# Designing a minibinder against phosphoadenosine 5'-phosphosulfate reductase

The target is bacterial phosphoadenosine 5'-phosphosulfate reductase.

Target sequence: MANDDMNHYDFVTIAESLERATPQEVIAWALGEFGSDVTFACSFEDVALLHMLHEQLAAVEVLFLDTGGHFSETYDFVAELESNWQLNIRRVVPGPEADATPCGTGNCCELRKVVPLQRAVQGRRAWFTGVKRVDAPTRAGMPVVSWDEKFGLVKVNPLATWSDDDVAYYLQSKGLPEHPLWAQGYASIGCAAVTVKPLPGQDRRSGRWADSDKEECGLHEG

Starting binder sequence: MREFTLENANELTLGEIVLLLFEARRLYQEDENSEKAVNNFRVVKKRLESLGKGHEIIYKVVFRMVSEFEDSPNPKIRKVVAEIKEVLRRLL

Every structure and every verdict on binding here comes from computation, not measurement.

## Step 1: E16G+V18I

Is E16G+V18I an improvement over the starting design, our first reference? Yes, it is a predicted improvement.

On the binder's first helix, Glu16 sits close to the target's Glu33, and both are negatively charged. Glycine removes the binder's charge and only grazes Glu33. Binder Ile18 rests against target Ala28 and Trp29 as valine does, but brings an extra carbon. Less repulsion, fuller hydrophobic packing or both could explain the gain. Both mutations carry forward into the new reference.

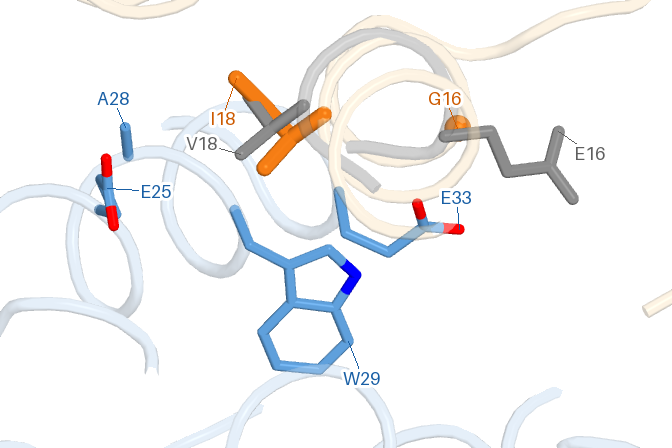
Close-up of E16G+V18I with target Glu25, Ala28, Trp29 and Glu33, showing old side chains in gray, new ones in orange and target residues in blue. Here and below, any dashes link polar atoms that lie close in one sampled model; some don't hold up in repeat predictions, and the text doesn't count them.

## Step 2: I18Y+I58W

Would I18Y+I58W count as an affinity-maturing change? No, it erodes predicted affinity severely.

In the reference, binder Ile18 lies against target Ala28 and Trp29, while Ile58, on the binder's third helix, meets target Leu31. With large aromatic rings at both positions, the binder cannot be placed reliably on the target. Crowding is a plausible cause, though neither ring can be singled out. Both isoleucines stay.

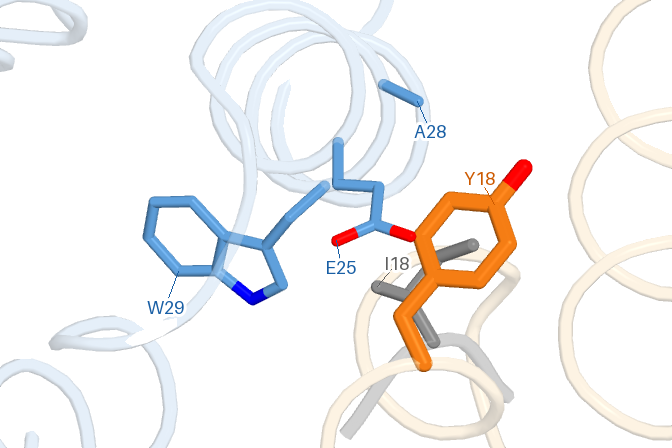
Close-up of I18Y with target Glu25, Ala28 and Trp29.

## Step 3: L19F+R25K

Is the L19F+R25K variant a stronger binder? No, it is predicted to be much weaker.

On the first helix, binder Leu19 nestles against a hydrophobic patch of target Ile14, Leu18 and Trp29. Phenylalanine keeps Ile14 but trades the others for target Ser17. Binder Arg25 forms a salt bridge with target Glu25, whereas the shorter lysine, though also positive, holds no lasting contact. Binder Thr13 also stops packing against target Glu33. Either mutation could be responsible, and neither is kept.

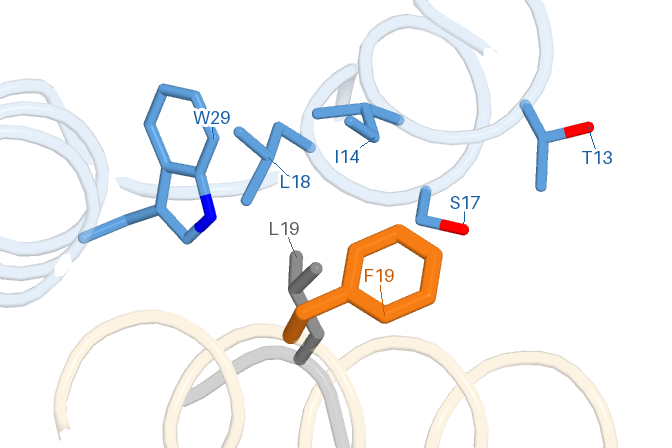
Close-up of L19F with target Ile14, Ser17, Leu18 and Trp29.

## Step 4: I57G

Does I57G improve on the reference for binding the target? Yes, and the predicted improvement is large.

Ile57, on the binder's third helix, presses against target Gln56, which glycine scarcely reaches. Meanwhile, binder Val61 gains a contact with target Gln24. Glycine usually destabilizes a helix, so the result suggests that the branched isoleucine is in the way and that the helix settles better without it. I57G joins the reference.

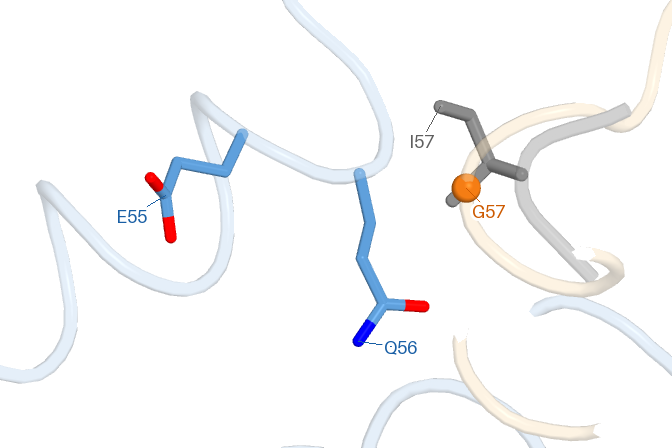
Close-up of I57G with target Glu55 and Gln56.

## Step 5: R64E

Would R64E mature affinity? No, predicted affinity stays flat.

This mutation reverses a charge on the binder's third helix, but neither arginine nor glutamate keeps a consistent contact with the target. With no partner across the interface, the sign of the charge probably matters little. The reference keeps Arg64.

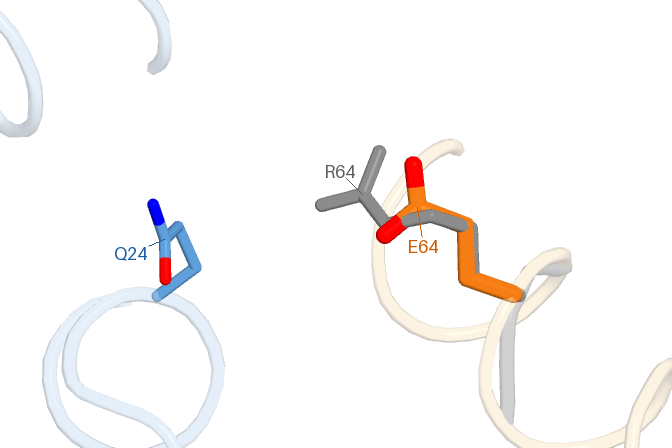
Close-up of R64E with target Gln24.

## Step 6: L14S+I58V

Does L14S+I58V make a stronger binder? No, the modelled binding is weaker.

Serine at binder position 14, on the first helix, still touches target Gly32, and valine at binder position 58 still meets target Ala28 and Leu31. Both side chains are smaller, however, and a hydrogen bond between the backbones of binder Gly15 and target Gly32 disappears. The fit may be looser, though the effects of the two mutations cannot be separated here. The reference is unchanged.

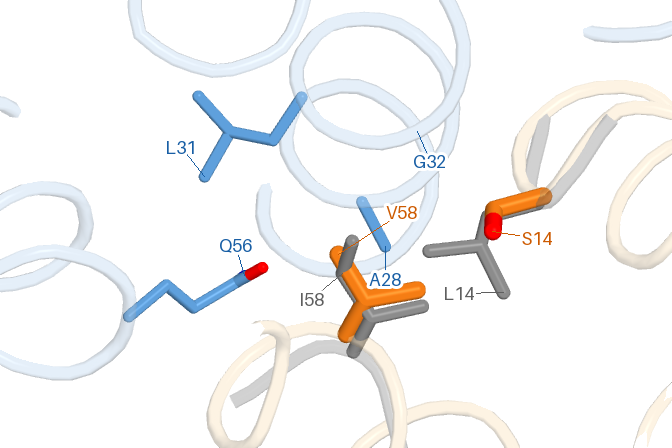
Close-up of L14S+I58V with target Ala28, Leu31, Gly32 and Gln56.

## Step 7: I58A

Is I58A an improvement over the reference? No, the prediction makes it a step backward.

Binder Ile58 covers target Ala28 and Leu31. Alanine loses Leu31 and only brushes target Ala28 and Gln56, and the backbone hydrogen bond from binder Gly15 to target Gly32 is again lost. Since this mutation comes alone, it suggests that position 58 needs more than a methyl group to fill the space against this nonpolar surface. Ile58 stays.

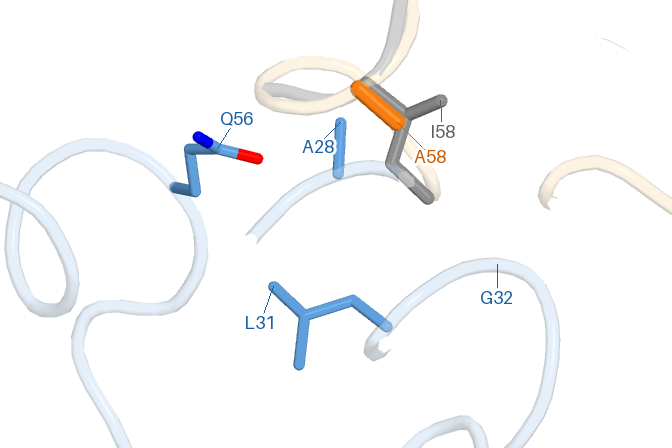
Close-up of I58A with target Ala28, Leu31, Gly32 and Gln56.

## Step 8: G15K+L19Y

Would G15K+L19Y be considered affinity-maturing? No, computed affinity falls sharply.

In the reference, binder Gly15 comes close enough to target Gly32 for their backbones to hydrogen bond, and binder Leu19 fits against target Ile14, Leu18 and Trp29. The variant has no dependable bound arrangement, so its contacts are unknown. Lysine may lack room where glycine sits, or tyrosine may be too bulky and polar for the leucine's patch. Both mutations are dropped.

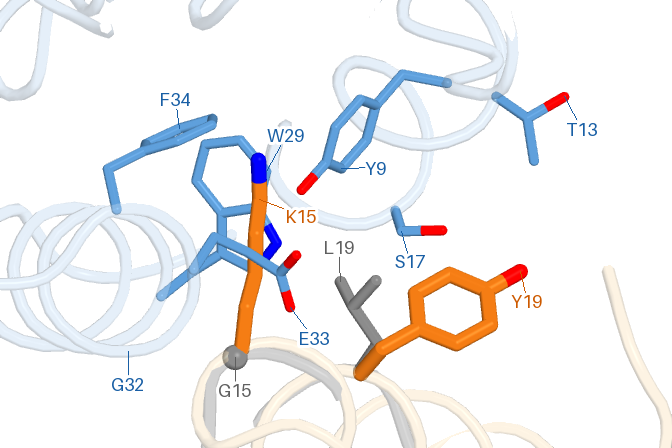
Close-up of G15K+L19Y laid onto the reference's pose, with target residues including Ser17, Trp29, Gly32 and Glu33.

## Step 9: F22L

Is the F22L variant a stronger binder? Yes, it is predicted to be stronger.

Phe22, on the binder's first helix, touches target Leu18, Ala21 and Glu25, while leucine keeps only Ala21. The backbone hydrogen bond between binder Gly15 and target Gly32 also goes, so losing it does not always bring a penalty. The contacts do not explain this gain, although a smaller side chain may be easier to accommodate. F22L is carried into the reference.

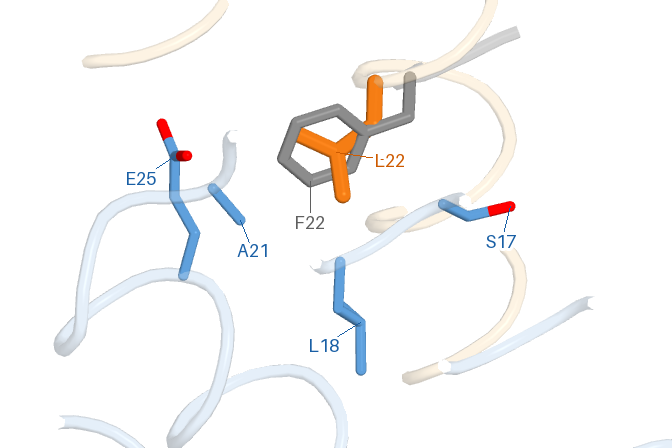
Close-up of F22L with target Ser17, Leu18, Ala21 and Glu25.

## Step 10: L22E+R25F

Does L22E+R25F improve on the reference? No, it is a large step backward in predicted binding.

Binder Leu22 offers a nonpolar surface to target Ala21, and binder Arg25 pairs with target Glu25. After the mutations, no trustworthy placement of the binder emerges. Phenylalanine cannot form the salt bridge, and glutamate would bring a negative charge near target Glu25, so either could do the damage. The reference keeps Leu22 and Arg25.

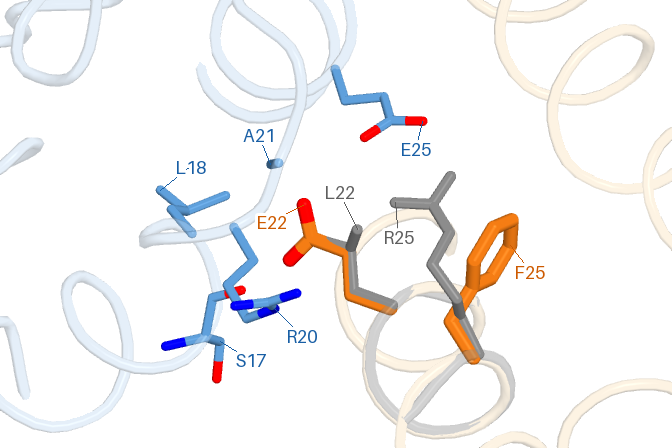
Close-up of L22E+R25F laid onto the reference's pose, with target residues including Leu18, Arg20, Ala21 and Glu25.

## Step 11: I58V+V61S

Is I58V+V61S an affinity-maturing change? No, expected affinity stays about level.

On the binder's third helix, Val58 keeps the contact with target Leu31 but gives up Ala28. Binder Val61 sits among target Gln24, Glu25, Ala28 and Gln56, whereas serine only skims Gln24, Ala28 and Gln56. The thinner packing does not account for the even result, though serine may be tolerated because these surroundings are largely polar. Neither mutation is adopted.

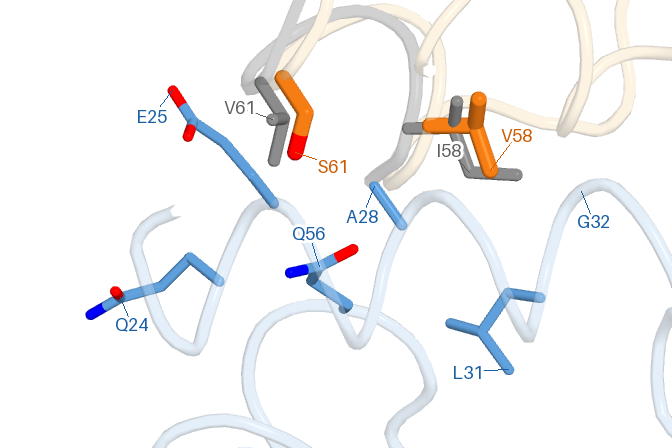
Close-up of I58V+V61S with target Gln24, Glu25, Ala28, Leu31 and Gln56.

## Step 12: G16L

Does G16L give a stronger binder? No, it is predicted to bind about as well.

Binder Gly16 now hydrogen bonds to target Glu33 through its backbone, and leucine makes the same bond. A backbone interaction can survive a change of side chain, which probably explains why two such different uncharged residues fare alike. The reference retains Gly16.

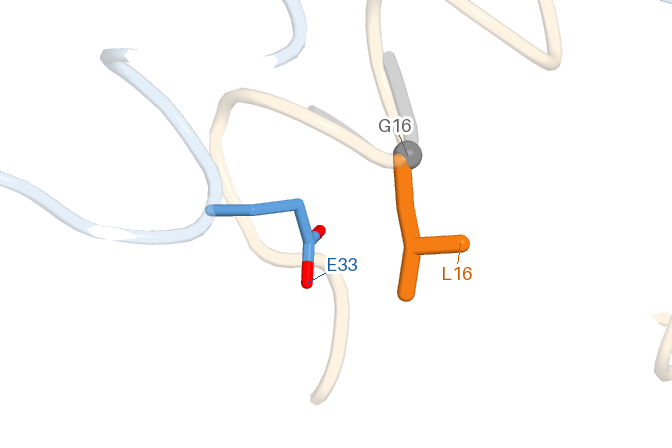
Close-up of G16L with target Glu33.

## Step 13: P73E

Is P73E an improvement over the reference? No, its predicted binding is on par.

Position 73 lies in a binder loop, where neither proline nor glutamate engages the target consistently. Elsewhere, binder Ile18 picks up a contact with target Glu25, with no evident benefit. Pro73 stays.

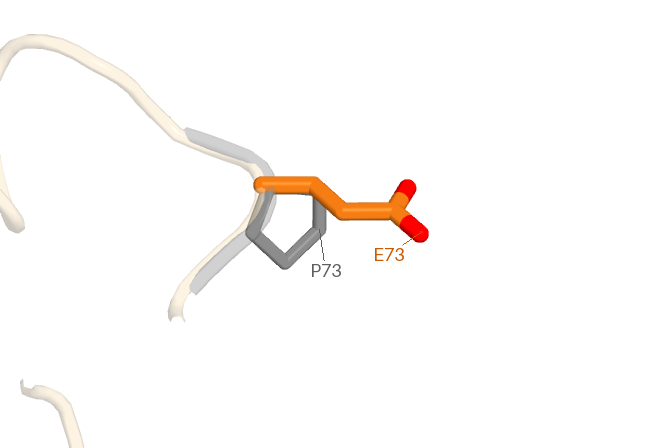
Close-up of P73E, with no target residue near enough to be drawn.

## Step 14: I58F

Would I58F mature affinity? No, modelled affinity is essentially unchanged.

Binder Ile58 touches target Ala28 and Leu31, while phenylalanine leans on Ala28 alone. The ring's larger nonpolar surface may make up for the missing contact. An aromatic residue can therefore be tolerated here, although that does not settle whether the larger tryptophan of step 2 fits. The reference keeps Ile58.

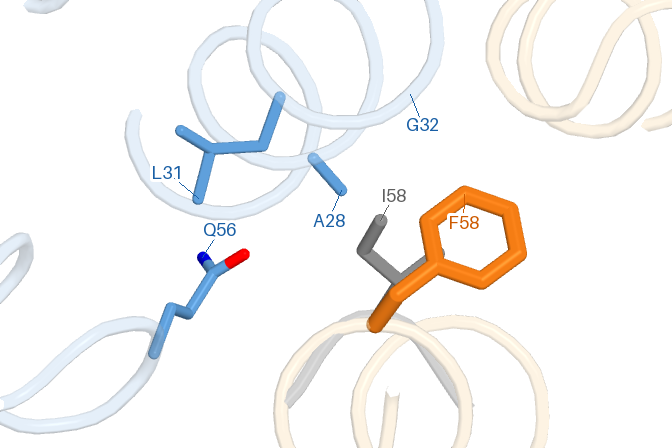
Close-up of I58F with target Ala28, Leu31, Gly32 and Gln56.

## Step 15: R64A

Is the R64A variant a stronger binder? No, it is expected to bind about equally well.

Neither arginine nor alanine at this position on the binder's third helix has a stable partner on the target. Removing the charge matters as little as reversing it in step 5, which suggests that this side chain contributes little to the interface. The mutation is not kept.

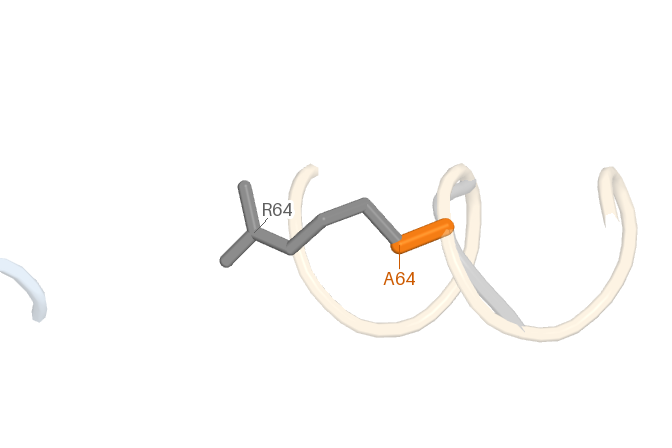
Close-up of R64A, with no target residue near enough to be drawn.

## The final design and what the target wants

The best design overall carries E16G+V18I+F22L+I57G. It is predicted to bind far better than the starting design, and its interface is modelled with confidence.

Final binder sequence: MREFTLENANELTLGGIILLLLEARRLYQEDENSEKAVNNFRVVKKRLESLGKGHEGIYKVVFRMVSEFEDSPNPKIRKVVAEIKEVLRRLL

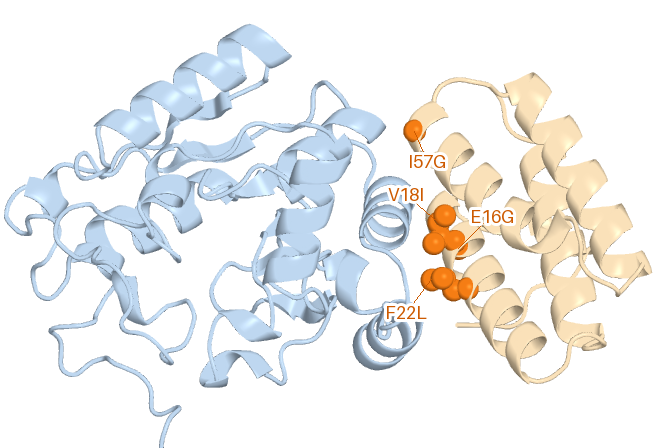
The whole final complex, with the target in pale blue, the binder in pale orange and the side chains that differ from the start as orange spheres.

The predictions favor medium-sized aliphatic side chains along the binder's first helix: Ile18 against target Ala28 and Trp29, Leu19 against target Ile14, Leu18 and Trp29, and Leu22 against target Ala21. Around them, binder Arg25 forms a salt bridge with target Glu25, binder Leu14 rests on target Gly32, and binder Thr13 and the Gly16 backbone hydrogen bond to target Glu33. Glycine and leucine, both uncharged, serve about equally at binder position 16.

On the binder's third helix, the predictions favor glycine over isoleucine at position 57, and a hydrophobic residue larger than alanine at 58, facing target Ala28 and Leu31. Binder Val61 and Met65 add packing around target Glu25, though serine at 61 is tolerated alongside I58V. Binder positions 64 and 73 appear indifferent to the mutations tried. Binder Glu68 remains near the like-charged target Glu25, a possible repulsion that no step tests.

The predictions disfavor alanine at binder position 58, the trimming in L14S+I58V, and phenylalanine in place of leucine at 22. The largest predicted losses all involve an aromatic residue at binder position 18, 19 or 25, and some also replace Gly15 or remove the Arg25 salt bridge. Each of those losses comes from a pair of mutations, so they argue for caution at these positions without fixing the blame on any single change.